Side-chain changes at the interface between a nanobody and an EthD family reductase

The surface covered by the binder lay on an EthD family reductase from Spongiibacter and comprised a helical stretch, the loop following it and part of a strand. The binder was a nanobody (VHH), altered in its three binding loops, CDR1, CDR2 and CDR3. Every structure and every effect on binding came from computational prediction of the interface, and none was measured.

The target sequence was: MIKVSISYFRSDDGCFDHDYYLSTHIPMVKEVLGDVCVRCEIDKGMFGAKSEQQAEVVAAVQLYVTSVDDFNEKFSVAQKAIIRDIKNYTNIMPSMQFSEVVSL

The starting nanobody sequence was: QVQLQESGGGLVEAGGSLRLSCLGSGLADRFYEVGWFRQAPGKEREFVASIETIFGSTNYADSVKGRFTISRDNAKNTVYLQMSSLKPEDTAVYYCAGLGLDGEAVWGQGTQVTVSS

Co-folded model of the target and the binder:
């Protein structure tokens, strides 16, 4: 199983609209992926592990997908629309990584 | 404040190679697409190549396909244009440009590439 991790890191001028992300952006991404997305976990950053530490990741999504090729096939069709929607909820550029899930 | 700095231009013989670099502090954090454009004297600025900073998809003008390769190193905040099999018609000022989420393009100052016959 492959996991696609998309994270938004805290920055001095960073803003993030969690309501838009949850209600509009992520539903659009899930519709594009269809059955390729087996599971979706959406995170809102709370705080860091140290006293008074702010969350380093303000928001993240974990997409569990059937394969890298399946994800890329679906995502490439809608990639421009998905990227252009980012400005509607944040000025933070996402960080994206593919991982193999080695333990459940 | 993000500024783009081109380097690697110069004089080269036809058939030669050059690698251009585009350095921008926070380049991958600021821009979702970075590209190269060029302008010869008395001509309009034309697209050469681009790379998406999140997914790595590349695009090339037909005139440079197979000869030029665009790449990125996010750890170094740098986008590269590897130019090979250079021709006199490749002579131009080469500009790096970044497209941000706000829809605004940021341009570098340009670097001269001169290909002699």
């Amino acid at each position: 199983m492959i996991k696609v991790s998309i994270s938004y890191f805290r920055s001095d001028d960073g803003c993030f609209d969690h309501d838009y992300y949850l209600s509009t952006h992520i539903p659009m991404v899930k519709e594009v992926l269809g059955d390729v997305c087996v599971r979706c976990e959406i995170d809102k950053g709370m705080f860091g592990a140290k006293s008074e530490q702010q969350a380093e990741v303000v928001a993240a999504v974990q997409l569990y997908v059937t394969s890298v090729d399946d994800f890329n096939e679906k995502f490439s069709v809608a990639q421009k629309a998905i990227i252009r929607d980012i400005k509607n909820y944040t000025n933070i550029m996402p960080s994206m990584q593919f991982s193999e899930v080695v333990s459940l | 404040q993000v500024q783009l700095q081109e380097s690697g231009g110069g004089l080269v013989e036809a058939g030669g190679s050059l690698r251009l670099s585009c350095l921008g502090s926070g380049l991958a954090d600021r821009f979702y697409e970075v590209g190269w454009f060029r302008q010869a004297p008395g001509k309009e600025r034309e697209f050469v190549a681009s790379i998406e900073t999140i997914f790595g998809s590349t695009n090339y003008a037909d005139s440079v396909k197979g000869r030029f390769t665009i790449s990125r190193d996010n750890a170094k905040n740098t986008v590269y244009l590897q130019m090979s099999s250079l021709k006199p018609e490749d002579t131009a000022v080469y500009y790096c440009a970044g497209l941000g989420l706000d829809g605004e393009a940021v341009w570098g100052q340009g670097t001269q590439v001169t290909v002699s016959s």

Residues were numbered sequentially along each chain, without an antibody numbering scheme. Each trial was made on, and compared with, the best design up to that point, called the parent sequence.

The first trial combined Ala28→Tyr in CDR1 with Ser57→Asp in CDR2. The starting nanobody could not be placed reliably on the target, so neither original residue had assignable contacts. The variant ranked about level with the parent sequence and was not kept. Adding an aromatic ring and a negative charge left its position just as uncertain.

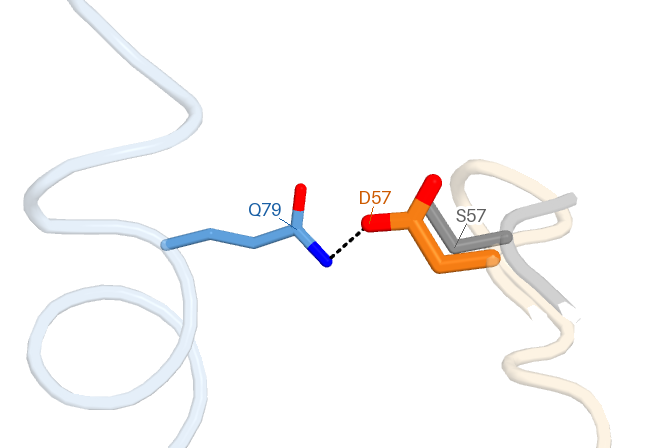
Binder change Ser57→Asp beside target Gln79, with the old side chain in gray, the new one in orange and the target in blue. Only one of the repeated predictions is pictured each time, with dashes for its possible hydrogen bonds; the text goes by what most predictions agree on, which may be fewer bonds.

Phe31→Tyr in CDR1 and Leu101→Arg in CDR3 came next, again at positions without known partners. This pair ranked lower and was dropped. The changes added a hydroxyl and a positive charge to hydrophobic positions, but no dependable complex emerged to explain the decline.

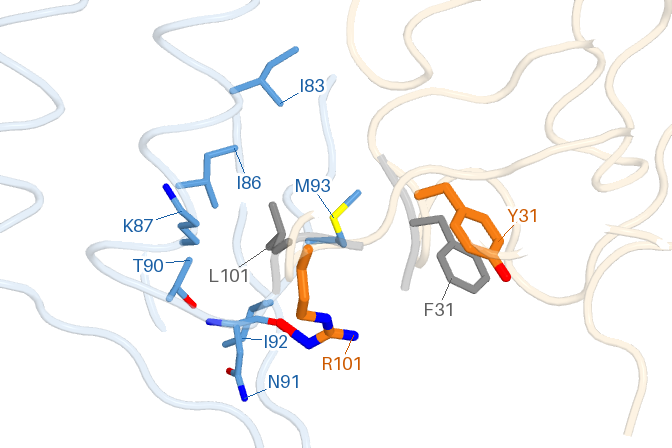
Binder changes Leu101→Arg and Phe31→Tyr, with target residues including Ile86, Asn91 and Met93.

The third trial made Glu52→His and Phe55→Met in CDR2, where the original contacts were likewise undefined. The result was a poorer predicted binder. Exchanging the acid for an imidazole and the phenyl ring for a flexible thioether did not settle the nanobody on the target, and the starting sequence remained the parent.

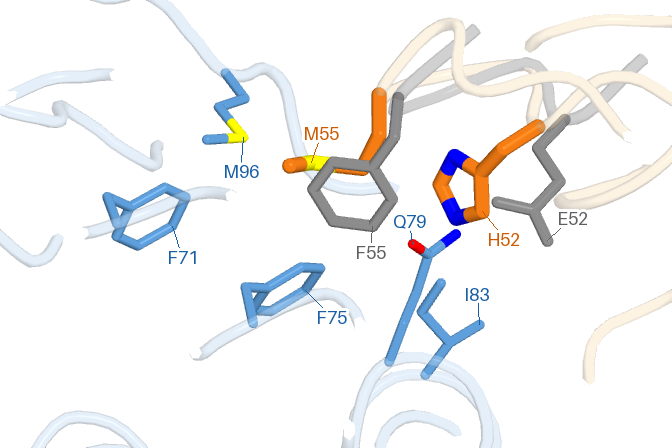
Binder changes Phe55→Met and Glu52→His, with target Phe75, Gln79, Ile83 and Met96.

In the fourth trial, Tyr32→Arg in CDR1 accompanied Glu52→Leu, neither old residue having an established contact. The variant ranked far higher and became the parent sequence. It adopted a defined pose, with binder Leu52 against target Gln79 and binder Arg32 along target Ile83 and Arg84. Leucine may have been easier than a charged glutamate to bury against the helix, while the long stem of Arg32 may have supplied enough packing to offset the like charge of target Arg84. The two contributions could not be separated.

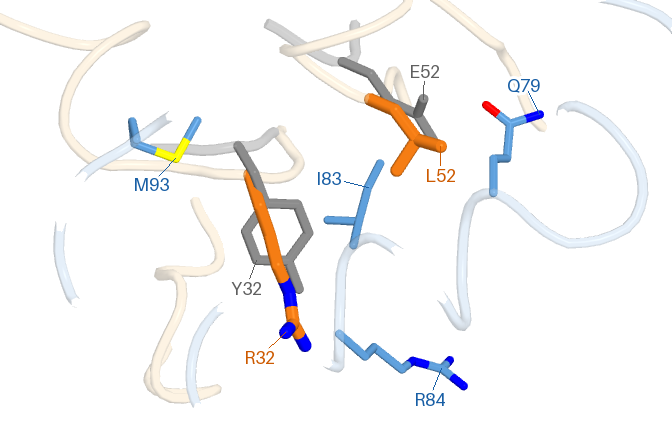
Binder changes Tyr32→Arg and Glu52→Leu, with target Gln79, Ile83, Arg84 and Met93.

Phe55→Thr and Leu101→Trp were then made together. Binder Phe55 had rested on target Phe75, Ile83 and Met96, and binder Leu101 on target Ile86, Asn91 and Met93. The variant was a far poorer predicted binder and was discarded. It lost the defined pose, perhaps because tryptophan was too large for the leucine's site or because threonine brought a hydroxyl onto a hydrophobic patch.

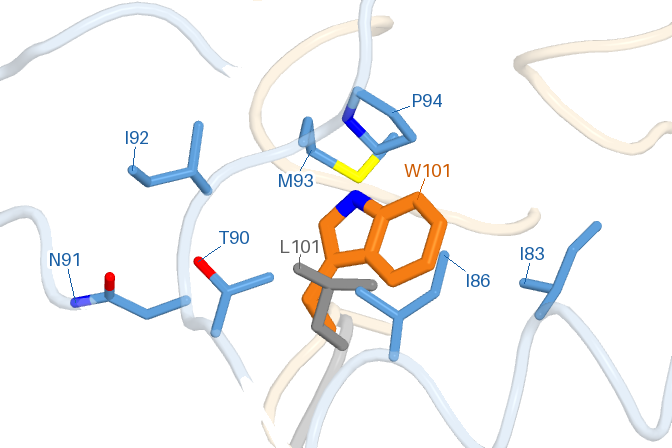
Binder change Leu101→Trp, laid onto the parent's pose, with target residues including Ile86, Asn91 and Met93.

The sixth trial made two conservative changes, Arg32→Lys and Ile54→Val. Binder Arg32 had lain against target Ile83 and Arg84, and binder Ile54, in CDR2, against target Ile83, Met93 and Pro94. The pair ranked lower and was not retained. Lys32 contacted target Ile83 and Met93, while Val54 contacted target Pro94 and Met96. Both replacements were smaller and may have filled the space around target Ile83 less completely.

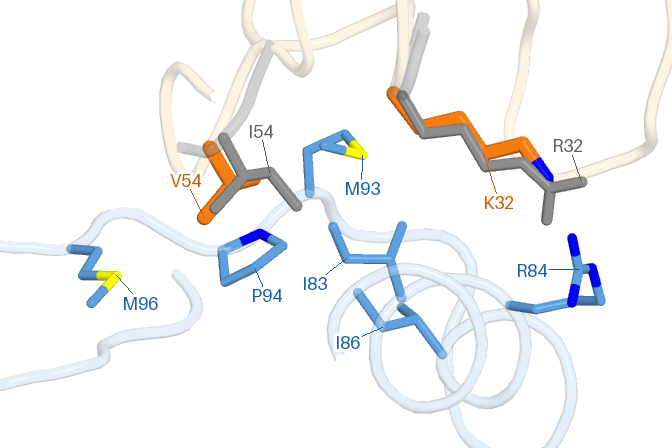
Binder changes Ile54→Val and Arg32→Lys, with target Ile83, Arg84, Met93, Pro94 and Met96.

Ala28→Tyr and Asp29→Phe altered neighbouring CDR1 residues that had only grazed target Met93. The design ranked far below the parent sequence, which was kept. No reliable placement remained. Two adjacent aromatic rings may have reshaped the loop, although the faint original contacts did not account for so large a loss.

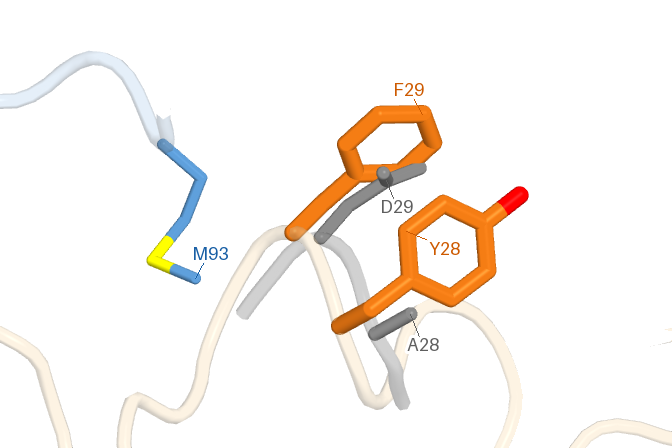
Binder changes Ala28→Tyr and Asp29→Phe, superimposed on the parent's pose, with target Met93.

The eighth trial paired Asp29→Arg with Glu33→Trp. These CDR1 acids had made marginal contact with target Met93 and Lys80, respectively. A far poorer predicted binder resulted, and it was set aside. Its pose was uncertain, but removing two negative charges and adding a positive one plausibly disfavoured a target surface bearing Lys80, Arg84 and Lys87. The bulk of tryptophan could also have contributed.

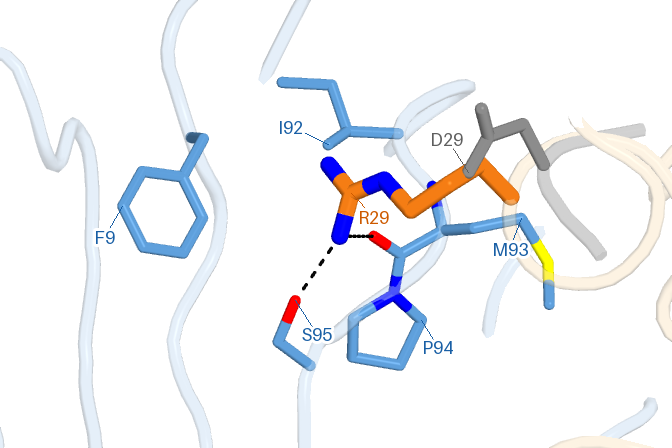
Binder change Asp29→Arg, with target Phe9 and Ile92 through Ser95.

Thr53→Val and Phe55→Tyr followed in CDR2. Binder Thr53 had brushed target Met93, whereas Phe55 had covered target Phe75, Ile83 and Met96. The ranking was essentially unchanged, and the parent sequence stood. Val53 had no persistent partner, while Tyr55 hydrogen-bonded to target Asn72 and lay against target Phe75, Gln79 and Met96. The new bond may merely have compensated for the lost contact with target Ile83.

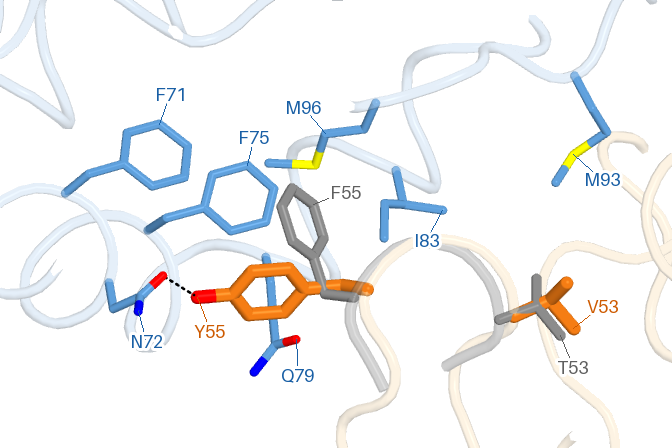
Binder changes Phe55→Tyr and Thr53→Val, with target residues including Asn72, Phe75, Gln79 and Met93.

The tenth trial introduced Asp29→Ser, at the fringe of target Met93, and Phe55→Val, replacing the ring that met target Phe75, Ile83 and Met96. This was a better predicted binder, and both changes were carried forward. Ser29 remained peripheral and Val55 retained only target Phe75, but binder Arg32 now reached target Met93 and binder Ile54 reached target Met96. The smaller hydrophobic residue may have let its neighbours settle closer, although the change at position 29 could equally have mattered.

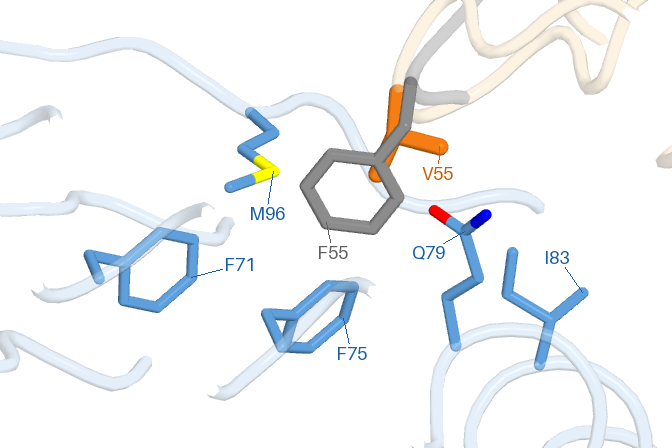
Binder change Phe55→Val, with target Phe71, Phe75, Gln79, Ile83 and Met96.

Leu52→Phe and Thr53→Asp were applied to this new parent sequence, in which Leu52 leaned on target Gln79 and Thr53 scarcely reached target Met93. The variant ranked far lower and was rejected. It could no longer be positioned with confidence. A rigid ring may have crowded the target helix, or the aspartate may have been poorly solvated near the methionine.

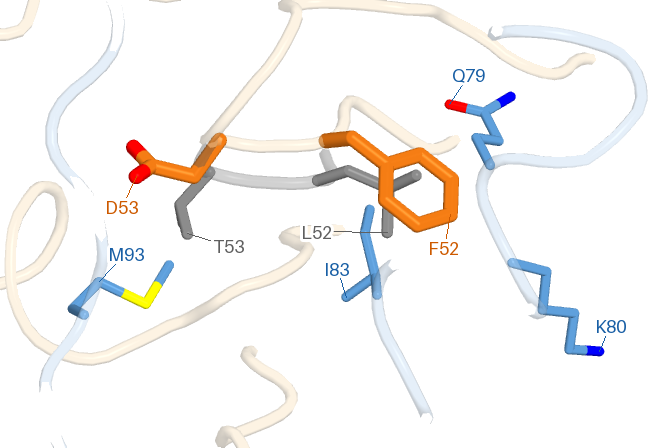
Binder changes Leu52→Phe and Thr53→Asp, with target Gln79, Lys80, Ile83 and Met93.

In the twelfth trial, Ser29→Leu and Phe31→Trp enlarged two CDR1 residues that had lightly touched target Met93. They gave a far poorer predicted binder and were not kept. The complex became ill-defined, which such slight contacts did not explain. One possibility was that added bulk disturbed the loop presenting binder Arg32.

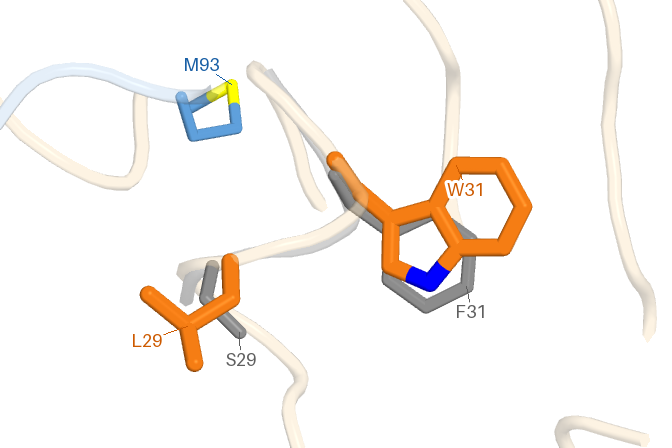
Binder changes Ser29→Leu and Phe31→Trp, laid onto the parent's pose, with target Met93.

Leu52→Arg was next combined with Ile54→Leu. Binder Leu52 had contacted target Gln79, and Ile54 had nestled among target Ile83, Met93, Pro94 and Met96. The design ranked far lower, leaving the parent sequence in place. No trustworthy pose was obtained. Arginine may have been repelled by target Lys80, and leucine, which branches farther from the backbone than isoleucine, may have fitted the hydrophobic patch less well.

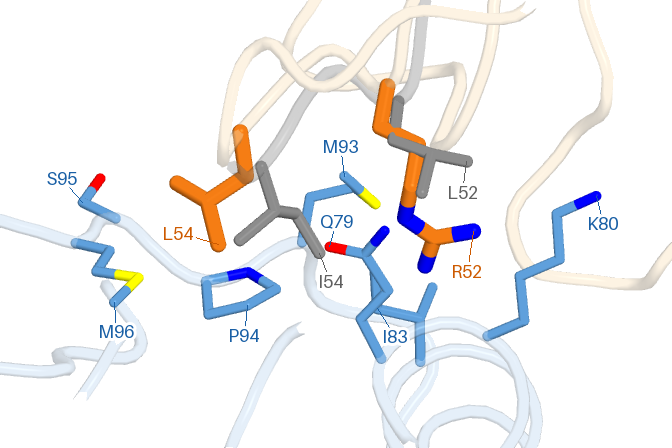
Binder changes Ile54→Leu and Leu52→Arg, overlaid on the parent's pose, with target residues including Gln79, Lys80, Ile83 and Pro94.

The fourteenth trial made Leu52→Ile and Val55→Trp, at residues that had rested on target Gln79 and Phe75, respectively. The variant was a poorer predicted binder and was not adopted. Ile52 preserved the contact with target Gln79, and Trp55 spread across target Phe75, Gln79, Ile83 and Met96. Broader contact thus did not ensure a higher rank. The indole may have held CDR2 in a less favourable position, or isoleucine may have matched the helix less closely.

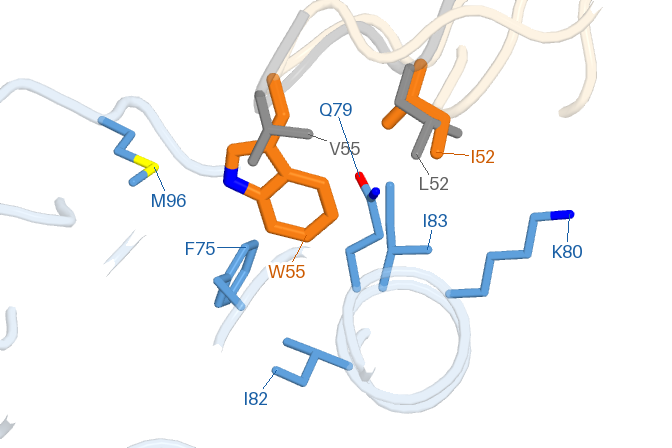
Binder changes Val55→Trp and Leu52→Ile, with target residues including Phe75, Gln79, Ile83 and Met96.

Phe31→Ile and Arg32→Phe were then made in CDR1. Phe31 had skimmed target Met93, while Arg32 had lain on target Ile83 and Met93, near the positive charge of target Arg84. The pair ranked far lower and was dropped. Although the like-charge pairing was removed, the defined pose disappeared. Both aromatic residues seen at binder position 32, tyrosine and phenylalanine, occurred only in designs lacking such a pose, suggesting that a long, flexible chain fitted better. Loss of binder Phe31 remained another explanation.

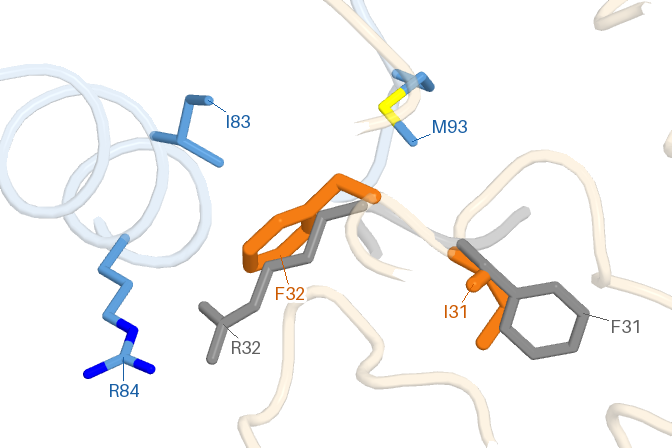
Binder changes Arg32→Phe and Phe31→Ile, with target Ile83, Arg84 and Met93.

The sixteenth trial joined Leu52→Arg to Ser57→Met. Both old residues had engaged target Gln79, the leucine through packing and the serine through a hydrogen bond. This far poorer predicted binder did not replace the parent sequence. Its placement was unresolved, but the methionine side chain lacked the hydroxyl for that bond. Arginine at binder position 52 had also now accompanied two large losses, consistent with a poor fit beside target Lys80.

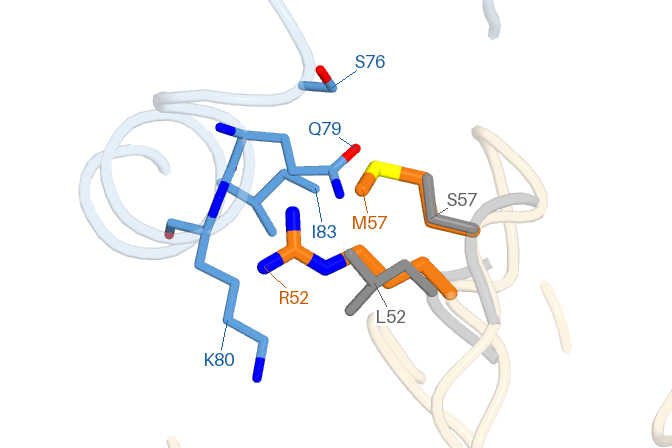
Binder changes Leu52→Arg and Ser57→Met, laid onto the parent's pose, with target Ser76, Gln79, Lys80 and Ile83.

Leu52→Phe and Leu101→Asp replaced two binder leucines, the first against target Gln79 and the second against target Ile86, Asn91 and Met93. The variant ranked far below the parent sequence and was discarded. It had no dependable orientation on the target. Burying a carboxylate beside isoleucine and methionine would probably have been costly, although Phe52 had already appeared in another large loss and could have been responsible.

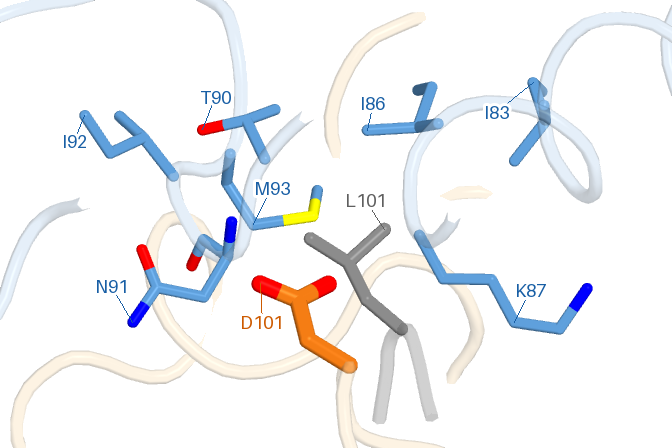
Binder change Leu101→Asp, superimposed on the parent's pose, with target residues including Ile86, Lys87, Asn91 and Met93.

The eighteenth trial combined Arg30→Met in CDR1 with Asp102→Trp in CDR3. The old residues had made glancing contact with target Met93 and Lys87, respectively. The outcome was a far poorer predicted binder, which was not kept. New contacts could not be assigned, and the old ones explained little. The aspartate may have provided longer-range attraction to the target's basic residues, or either original residue may have supported its own loop.

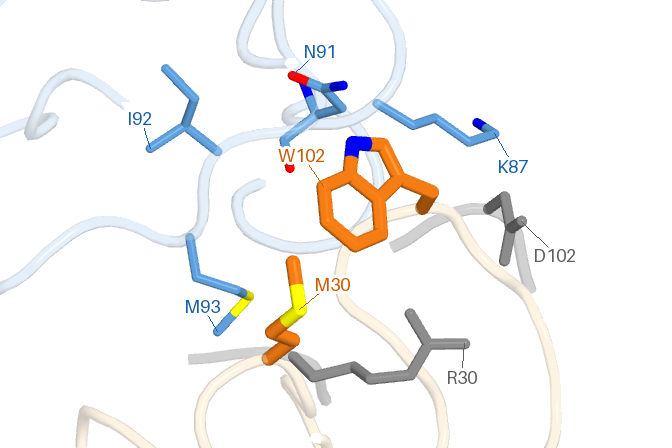
Binder changes Asp102→Trp and Arg30→Met, overlaid on the parent's pose, with target Lys87, Asn91, Ile92 and Met93.

Ala28→Glu in CDR1 was paired with Leu99→Glu in CDR3. Ala28 had only brushed target Met93, and Leu99 had no consistent target contact. The variant ranked higher and became the parent sequence. Glu28 remained marginal and Glu99 found no steady partner, but binder Glu33 gained a salt bridge with target Lys80. The benefit therefore appeared indirect, perhaps arising from better charge complementarity with the basic helix or from a small shift in the loops, and could not be assigned to either change alone.

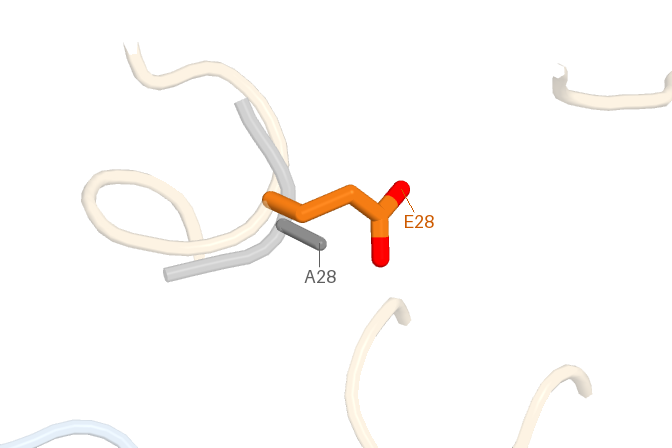
Binder change Ala28→Glu, with no target residue near enough to be drawn.

This design was the best overall and a far better predicted binder than the starting nanobody, although its interface was modelled with only moderate confidence. It carried Ala28→Glu, Asp29→Ser, Tyr32→Arg, Glu52→Leu, Phe55→Val and Leu99→Glu.

Its sequence was: QVQLQESGGGLVEAGGSLRLSCLGSGLESRFREVGWFRQAPGKEREFVASILTIVGSTNYADSVKGRFTISRDNAKNTVYLQMSSLKPEDTAVYYCAGEGLDGEAVWGQGTQVTVSS

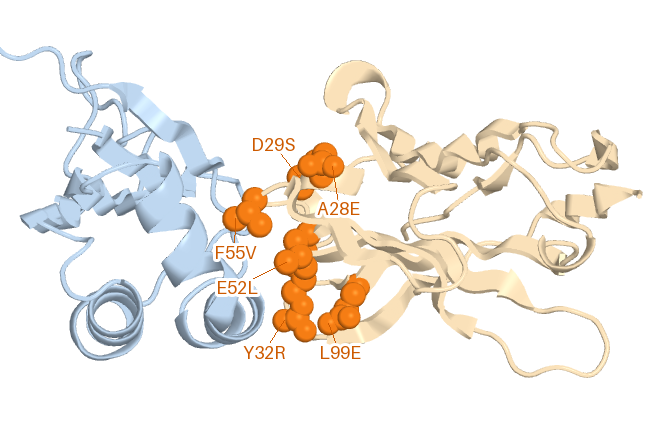
The whole final complex, with the target in pale blue, the binder in pale orange and the side chains differing from the start as orange spheres.

Taken together, the predictions favoured a core of modestly sized aliphatic side chains. Binder Leu52 lay against target Gln79, Lys80 and Ile83, and binder Ile54 against target Ile83, Met93, Pro94 and Met96. Binder Val55 met target Phe75, while binder Leu101 covered target Ile86, Asn91 and Met93. Around this core, the favoured binder had a long arginine at position 32 lying on target Ile83 and Arg84, a small hydroxyl-bearing residue at 57 bonding to target Gln79, and an acid at 33 pairing with target Lys80. Additional acids at binder positions 28 and 99 were favoured as a pair.

The predictions disfavoured designs with aromatic or charged residues at binder positions 52 and 101, an aromatic ring at 32, tryptophan at 55, bulky hydrophobic residues at 29, or tryptophan in place of the acids at 33 and 102. Because every trial changed two residues, each of these preferences remained an inference. The most consistent pattern was that this surface preferred closely fitting hydrophobic side chains with an acidic periphery over larger residues that simply touched more of it.